The surface this nanobody covers is a patch of strands bordered by loops, carrying aromatic rings, histidines, prolines and acidic side chains. It belongs to a glyoxalase-like domain-containing protein from Actinomycetes.

Target sequence: MGVFIGAVVLHTPDPGGASEFWRGALGYDAATSNADFLHPPEWHPPSGSRAEHGAPHVHLDGGDATHLDLWVDADSDLETEVARLIALGARRVEWTYAEGADHVVLEAPDGTLLCVIP

Starting nanobody: EVQLQASGGGLVQAGGSLRLSCAASGRTSSRYRTAWFRQAPGKEREFVTAIIWSSGSTSYTDSVKGRFTISRDNAKNTVYLEMNSLKPEDTAVYYCATAFTPYSSRYRSPSAWEYWGQGTQVTVSS

This is the structural model for those sequences.
Amino acid sequence: MGVFIGAVVLHTPDPGGASEFWRGALGYDAATSNADFLHPPEWHPPSGSRAEHGAPHVHLDGGDATHLDLWVDADSDLETEVARLIALGARRVEWTYAEGADHVVLEAPDGTLLCVIP
Amino acid sequence: EVQLQASGGGLVQAGGSLRLSCAASGRTSSRYRTAWFRQAPGKEREFVTAIIWSSGSTSYTDSVKGRFTISRDNAKNTVYLEMNSLKPEDTAVYYCATAFTPYSSRYRSPSAWEYWGQGTQVTVSS
């Protein structure tokens, strides 16, 4: 029930250097075709279930500000979870959404950016 | 590991149609996003279109809007690109790509995509 961290998106002007560091620090592997995407060893496809997802992935992004990707657990939905997080103190923020986007960006009370993903 | 196989390219006269396929195997998921990029000779790879597998939400670059349609068949783990009203300017190698992160503001950049298939050539003669 609820949300879980599917990925940590880290903003960096140097994704290549960041990739080398974070792979070493976490013991993660980089995706074969793009070293900006890091995942645990023996990674499994995202399931939508907290119990089956495993450790968060890391995405190194030269554009977006650092944020958490919060995936909605299989037993819930986007609308329910956004409302619950707002009730806990999160707020909607100005965000440039891409065409076709189906996620909601919130800010936690401490300023942490959250992408809530259905 | 996700493996992508792009196919369906070929030679066609201007005004014609082609359907490209991007079949995914290995580690696949309903949370994947799939995109088509294309690269003309001497040019950078450019974004064409993308689809989110779970919701079916799509986006298109302006030059193909109304002419190209991306769709998915989740049972076959395959994404299609139907290209109509083809123009010589559409001549390129077309690549499909996927990512687990459902969205990045840089989604039109190749750097926002984790796994890439080999390309398939589309040639539109005048």
């Amino acid at each position: 029930m609820g949300v879980f961290i599917g990925a940590v998106v880290l903003h960096t002007p140097d994704p290549g250097g960041a990739s080398e560091f974070w792979r070493g620090a976490l013991g993660y592997d980089a995706a074969t075709s793009n070293a900006d995407f890091l995942h645990p060893p023996e990674w499994h496809p995202p399931s939508g279930s907290r119990a089956e997802h495993g450790a968060p992935h890391v995405h190194l992004d030269g554009g977006d500000a650092t944020h958490l990707d919060l995936w909605v657990d299989a037993d819930s939905d986007l609308e329910t979870e956004v409302a619950r997080l707002i009730a806990l103190g999160a707020r909607r923020v100005e965000w440039t959404y891409a065409e076709g986007a189906d996620h909601v960006v919130l800010e936690a009370p401490d300023g942490t950016l959250l992408c809530v993903i259905p | 590991e996700v493996q992508l196989q792009a196919s369906g390219g070929g030679l066609v006269q201007a005004g014609g149609s082609l359907r490209l396929s991007c079949a995914a195997s290995g580690r696949t998921s309903s949370r994947y996003r799939t995109a088509w990029f294309r690269q003309a000779p001497g040019k950078e790879r450019e974004f064409v279109t993308a689809i989110i597998w779970s919701s079916g939400s799509t986006s298109y670059t302006d030059s193909v809007k109304g002419r190209f349609t991306i769709s998915r068949d989740n049972a076959k783990n395959t994404v299609y690109l139907e290209m109509n009203s083809l123009k010589p300017e559409d001549t390129a190698v077309y690549y499909c790509a996927t990512a687990f992160t459902p969205y990045s503001s840089r989604y039109r950049s190749p750097s926002a995509w984790e796994y890439w298939g080999q390309g398939t050539q589309v040639t539109v003669s005048s």

All structures here are computed, and each change in binding is a model's estimate from the predicted interface, not a measurement. Numbering runs sequentially along each chain, without an antibody scheme. Every trial edits the parent sequence, meaning the best nanobody so far.

What happens with T34M in CDR1 and T101H in CDR3? The pair is predicted to be harmless, and the parent sequence stays. Neither residue at binder position 34 holds a lasting contact. Thr101 rests against the target's Phe37 and His59, while histidine keeps only Phe37, an apparently affordable loss.

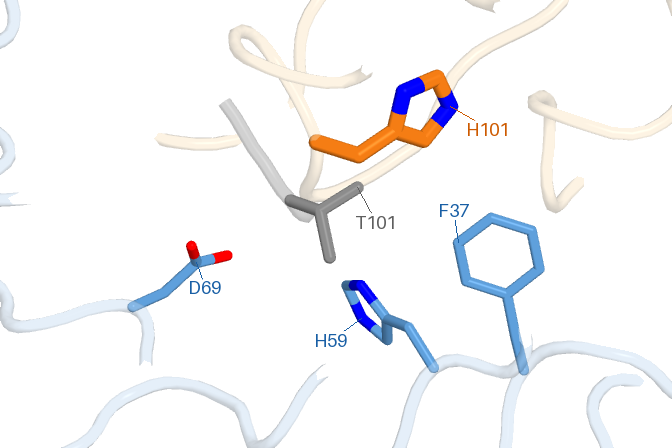
T101H beside target Phe37, His59 and Asp69, with the old side chain gray, the new one orange and the target's residues blue. Each close-up shows one of several predicted models, with close polar atoms joined by dashes; the discussion ignores those that don't recur across predictions.

How does F100E in CDR3 fare? The predicted effect is neutral, so it is not kept. The binder's Phe100 lies against the target's Trp43, Pro45 and Pro46, whereas glutamate leans on Trp71. A new hydrogen bond from binder Arg31 to the backbone of target Gly48 may help compensate.

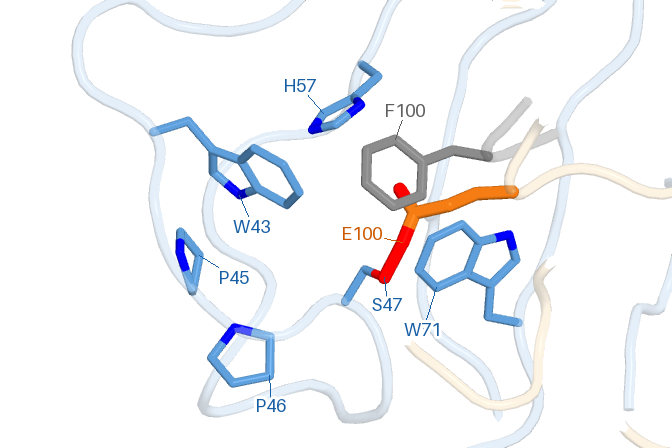
F100E among target Trp43, Pro45, Pro46 and Trp71.

What about P102I and S105I, both in CDR3? They are predicted to be harmless but bring no advance, and are left behind. Binder position 102 trades the target's Ile117 for Phe37 and His59. Ile105 lacks serine's hydroxyl for bonding to target Asp64, but keeps the backbone hydrogen bond and rests against that residue.

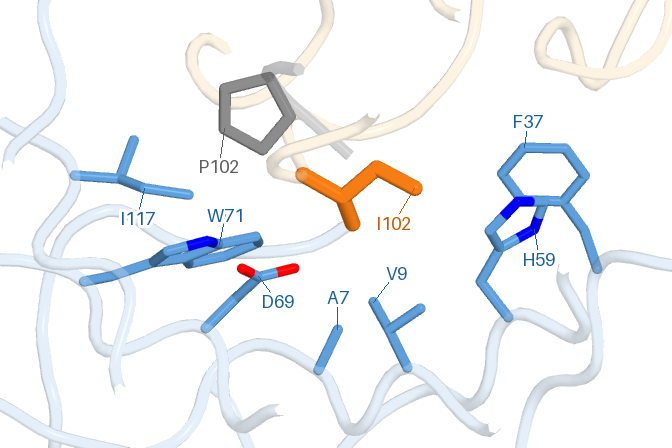
P102I with target Phe37, His59 and Ile117.

Suppose R31L in CDR1 accompanies F100E? The predicted effect is strongly negative, and the pair is dropped. The model cannot place this variant reliably. In the parent sequence, Arg31 lies along the target's Trp71 and hydrogen-bonds to the backbone of Val72 and Ile117, bonds that leucine's side chain cannot make. Since F100E alone was tolerated, suspicion falls on R31L or the combination.

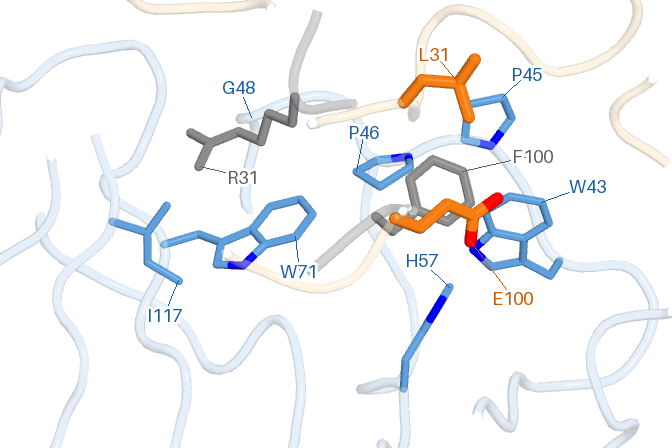
F100E and R31L laid onto the earlier pose, near target Trp43, Pro45, Trp71 and Ile117.

What do R27F in CDR1 and Y115I in CDR3 do? Their predicted effect is neutral, leaving the parent sequence in place. The binder's Phe27 keeps arginine's contact with target Pro45 but loses Trp43, including a backbone hydrogen bond. Binder Ile115 gives up target Ala31 and only grazes Ser33. New contacts elsewhere, such as binder Val2 against target Pro45, may balance the losses.

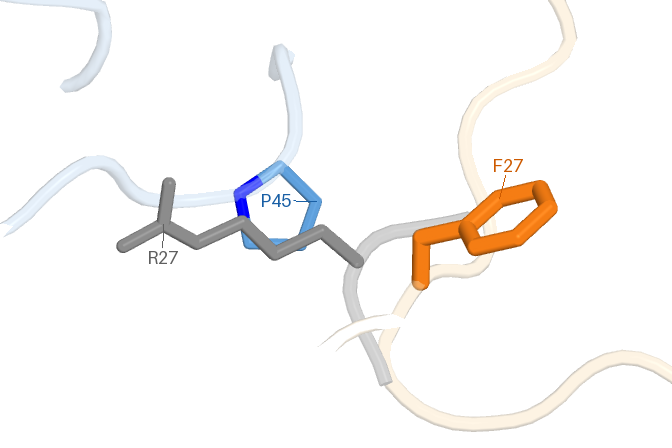
R27F beside target Pro45, with the old binder laid onto the new pose.

And Y32A in CDR1 with S57K in CDR2? These are predicted to be harmless, without earning a place. Binder position 32 has no steady partner either way. Lys57 retains serine's contact with target Gly100, reaches Asp102 and hydrogen-bonds to the backbone of Ala101. Extra contacts need not improve a design.

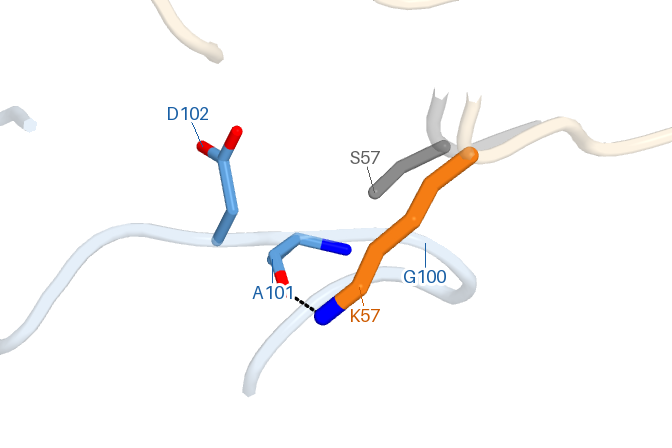
S57K beside target Gly100, Ala101 and Asp102.

What follows from R31I with W113M in CDR3? The pair is predicted to be very harmful and is discarded. No dependable binding arrangement emerges. Isoleucine cannot supply Arg31's hydrogen bonds, while the binder's Trp113 bonds to target Asn34 through its backbone, which methionine could in principle also do. That points toward position 31, though neither edit is tested alone.

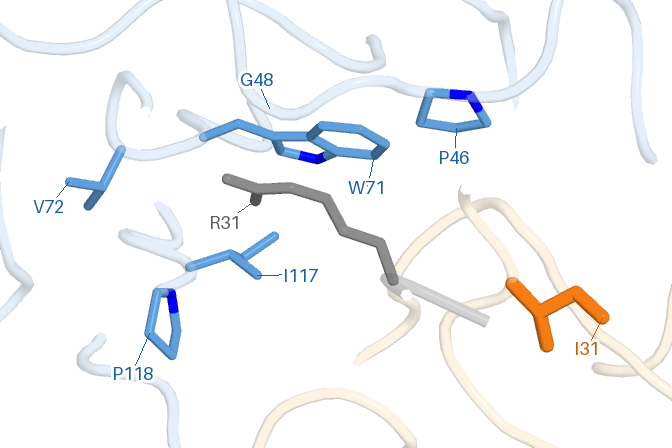
R31I laid onto the earlier pose, near target Trp71, Val72 and Ile117.

How about R27E with S55Y in CDR2? The predicted effect is negative, so the parent sequence stands. The binder's Glu27 leaves target Trp43, hydrogen-bonds to His44 and stays against Pro45. Tyr55 replaces serine's hydrogen bond to target Asp102 with packing against Asp102 and Pro118. The salt bridge from binder Arg108 to target Glu99 also disappears, and any of these shifts could contribute.

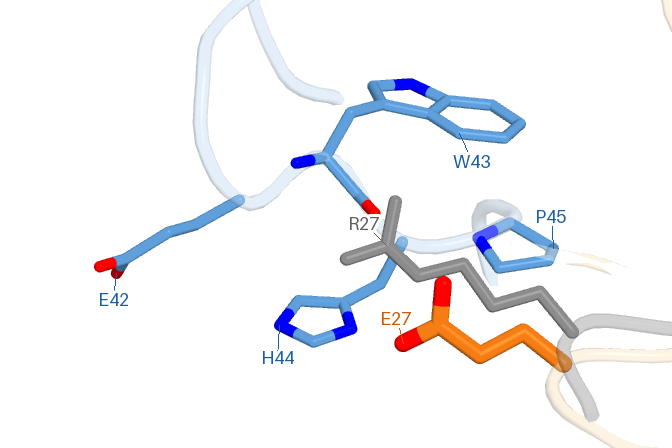
R27E beside target Trp43, His44 and Pro45.

What if S55D is paired with E114D in CDR3? This is predicted to be severely harmful and is set aside. The model finds no trustworthy placement. Aspartate puts a negative charge where the binder's Ser55 bonded to target Asp102, so repulsion is plausible. Shortening binder Glu114 may also pull it away from target Phe37.

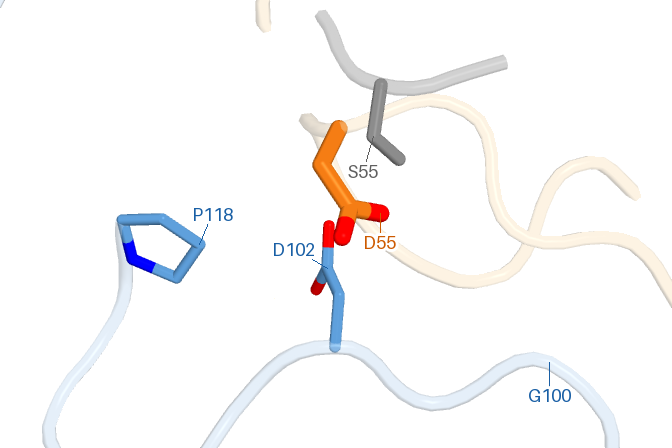
S55D laid onto the earlier pose, near target Gly100, Asp102 and Pro118.

Where do R31P and S105A lead? Their predicted effect is negative, and neither is retained. The binder's Pro31 loses arginine's hold on target Trp71, Val72 and Ile117, while Ala105 merely brushes Asp64, which serine hydrogen-bonded. Both losses may matter, although isoleucine was tolerated at 105 earlier.

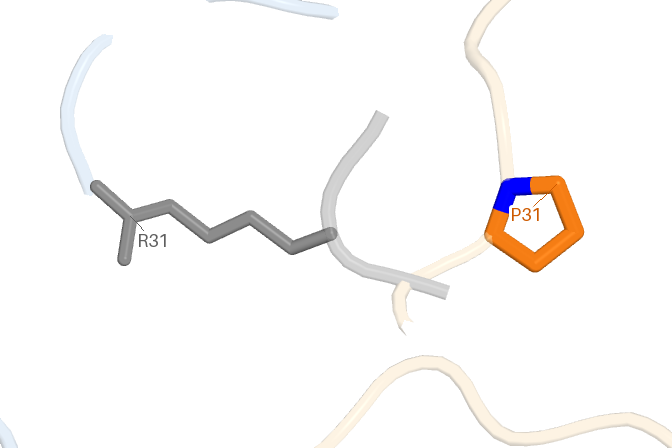
R31P with the old binder laid onto the new pose and no target residue close enough to draw.

What comes of T101E and W113Y? The predicted effect is positive, and this variant becomes the parent sequence. Where threonine only rested against target Phe37 and His59, Glu101 hydrogen-bonds to His57 and His59. A carboxylate suits these histidines, apparently enough to offset the like charge of target Asp69 nearby. Binder Tyr113 preserves the backbone bond to target Asn34. Glutamate looks the likelier contributor, but the edits are not separated.

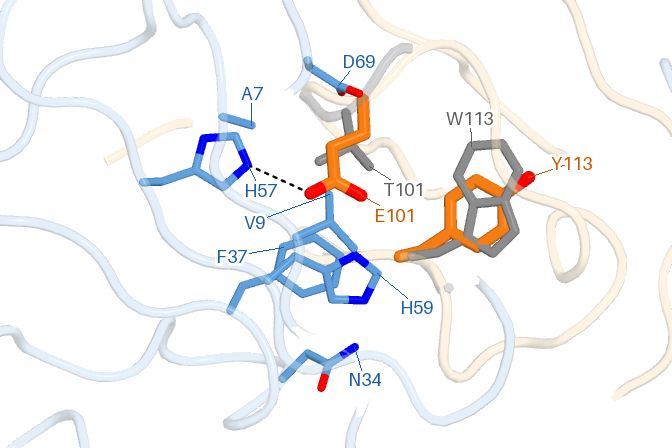
T101E and W113Y with target Asn34, His57, His59 and Asp69.

How does the new parent sequence take S111I and Y113K in CDR3? They are predicted to be highly harmful and go no further. The variant's position on the target is uncertain. Both original residues bond to target Asn34 through their backbones, so the contacts do not directly explain this. The new side chains may disturb the loop's shape.

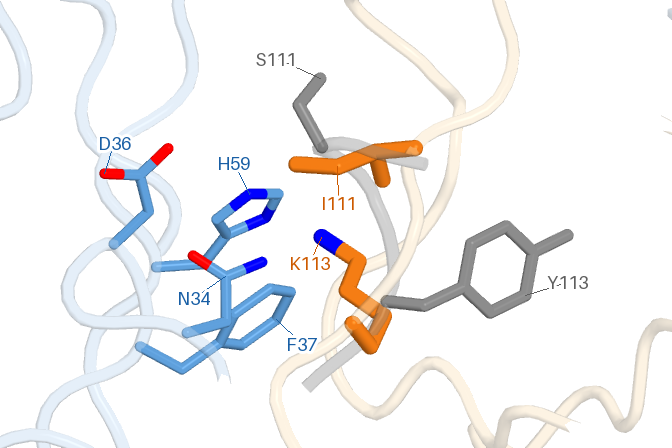
S111I and Y113K laid onto the earlier pose, near target Asn34, Asp36 and Phe37.

What of S29V in CDR1 with S57E? The predicted effect is negative, and the pair is passed over. The binder's Ser29 makes a backbone hydrogen bond with target Pro46 and sits against Ser47 and Trp71, whereas branched valine only skims Pro46 and Ser47. Binder Glu57 still touches target Gly100 but loses serine's hydrogen bond to its backbone, and brings negative charge to an acidic loop.

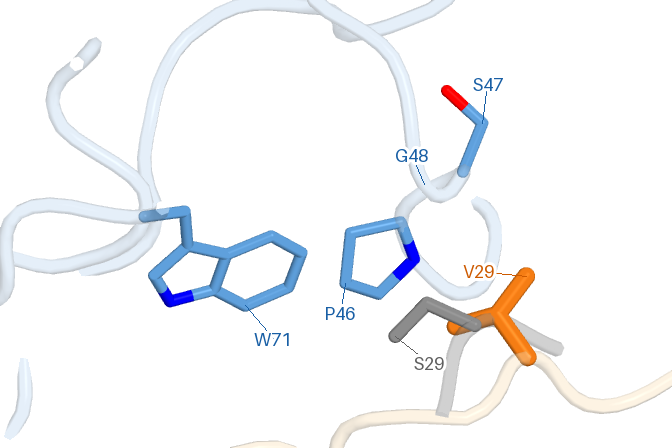
S29V with target Pro46, Ser47 and Trp71.

What does F100E do in this parent sequence? Here it is predicted to be harmful, so phenylalanine stays. Glutamate again leaves the target's Pro45 and Pro46 for Trp71. Now, however, its neighbor Glu101 loses the hydrogen bond to target His57 and lies close to Asp61. Adjacent negative charges probably fit poorly here, a reminder that an edit's effect depends on its background.

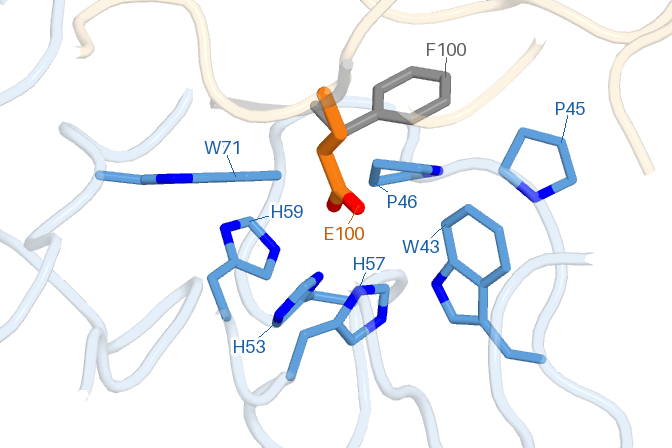
F100E with target Pro45, Pro46, His57 and Trp71.

What happens when S59N in CDR2 joins E114M? The pair is predicted to be helpful and forms the next parent sequence. Binder position 59 makes no lasting contact before or after. Met114 gives up glutamate's hydrogen bond to target His39 but nestles among Phe37, Trp43 and His57. A flexible, nonpolar chain suits those rings and plausibly explains the gain, though it is not tested alone.

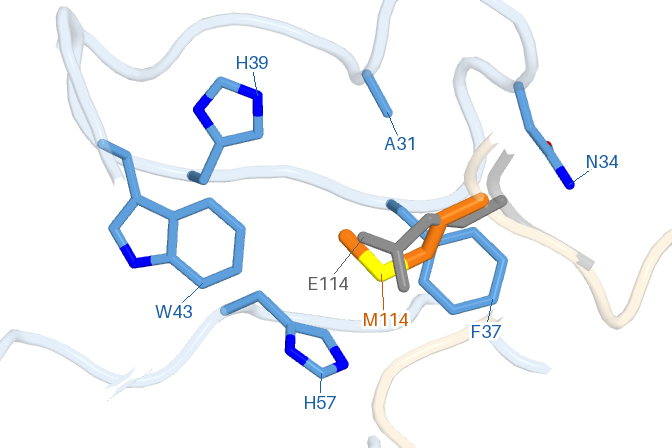
E114M among target Phe37, His39, Trp43 and His57.

How do R27M and R31S fare together? The predicted effect is negative, and the parent sequence is unchanged. Binder position 27 moves from the target's His44 to Pro45. Ser31 has no steady partner, whereas arginine lay on target Trp71 and, in this parent sequence, bonded to the backbone of Val72 and Pro118. Losing that reach is the likelier cause.

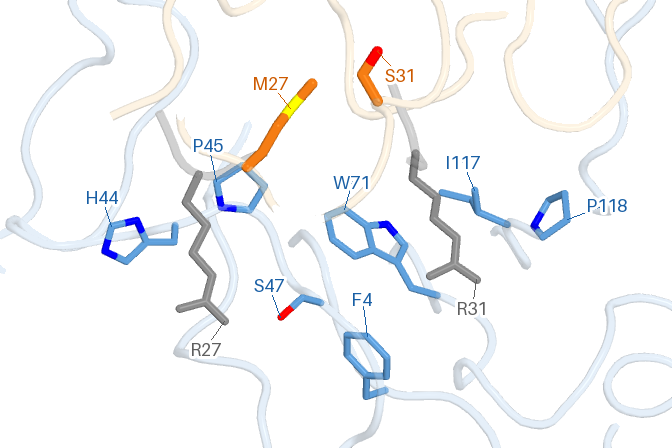
R31S and R27M with target His44, Pro45, Trp71 and Pro118.

What does R27Y do on its own? It is predicted to be helpful and is carried forward. Tyrosine leaves arginine's contact with target His44 to settle against Pro45, which binder Val2 now also touches. Aromatic rings pack well with proline, but Phe27 reached the same residue without a gain, in another background and with a second edit. The contacts therefore explain this only partly.

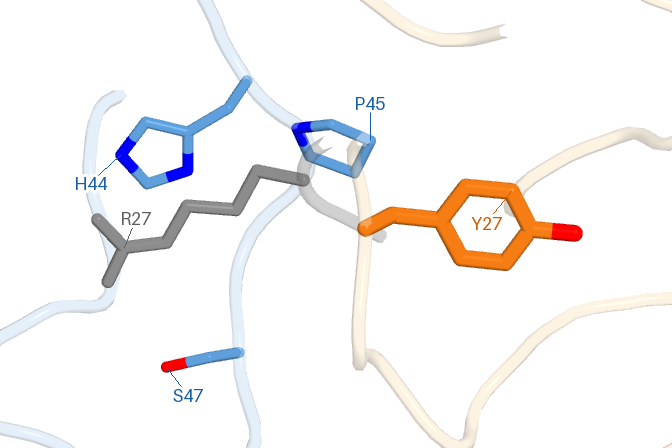
R27Y beside target His44, Pro45 and Ser47.

The best design overall carries R27Y, S59N, T101E, W113Y and E114M. It is predicted to bind far better than the starting nanobody, and the model is confident in its interface.

Final nanobody: EVQLQASGGGLVQAGGSLRLSCAASGYTSSRYRTAWFRQAPGKEREFVTAIIWSSGSTNYTDSVKGRFTISRDNAKNTVYLEMNSLKPEDTAVYYCATAFEPYSSRYRSPSAYMYWGQGTQVTVSS

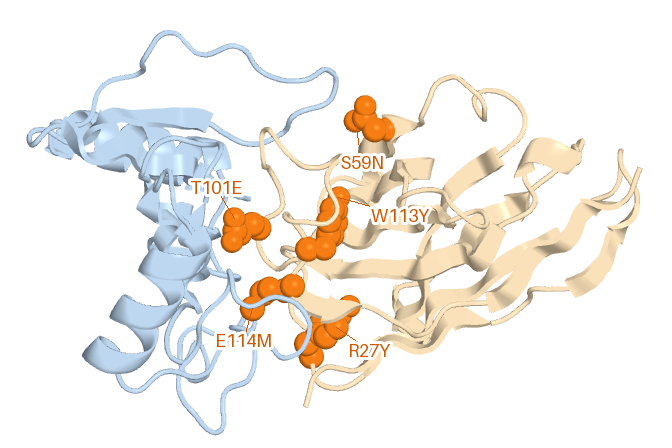
The final complex, with the target pale blue, the binder pale orange and side chains that differ from the start as orange spheres.

Against this target, the predictions favor arginine at binder position 31, long enough to lie along target Trp71 and bond to the backbone beyond. Every variant replacing it fares worse, though each carries another edit. In CDR3 they favor Glu101 facing the target's His57 and His59, Phe100 against Pro45 and Trp71, and nonpolar Met114 among Phe37, Trp43 and His57. Tyrosine at binder position 27, the only gain isolated by a single edit, covers target Pro45.

The predictions also favor keeping the binder's Ser105 at target Asp64, and Ser111 and an aromatic residue at 113 beside target Asn34, along with small serines at binder positions 29 and 55. They argue against acidic side chains facing the target's Glu99 to Asp102 loop, and against a second glutamate next to the binder's Glu101.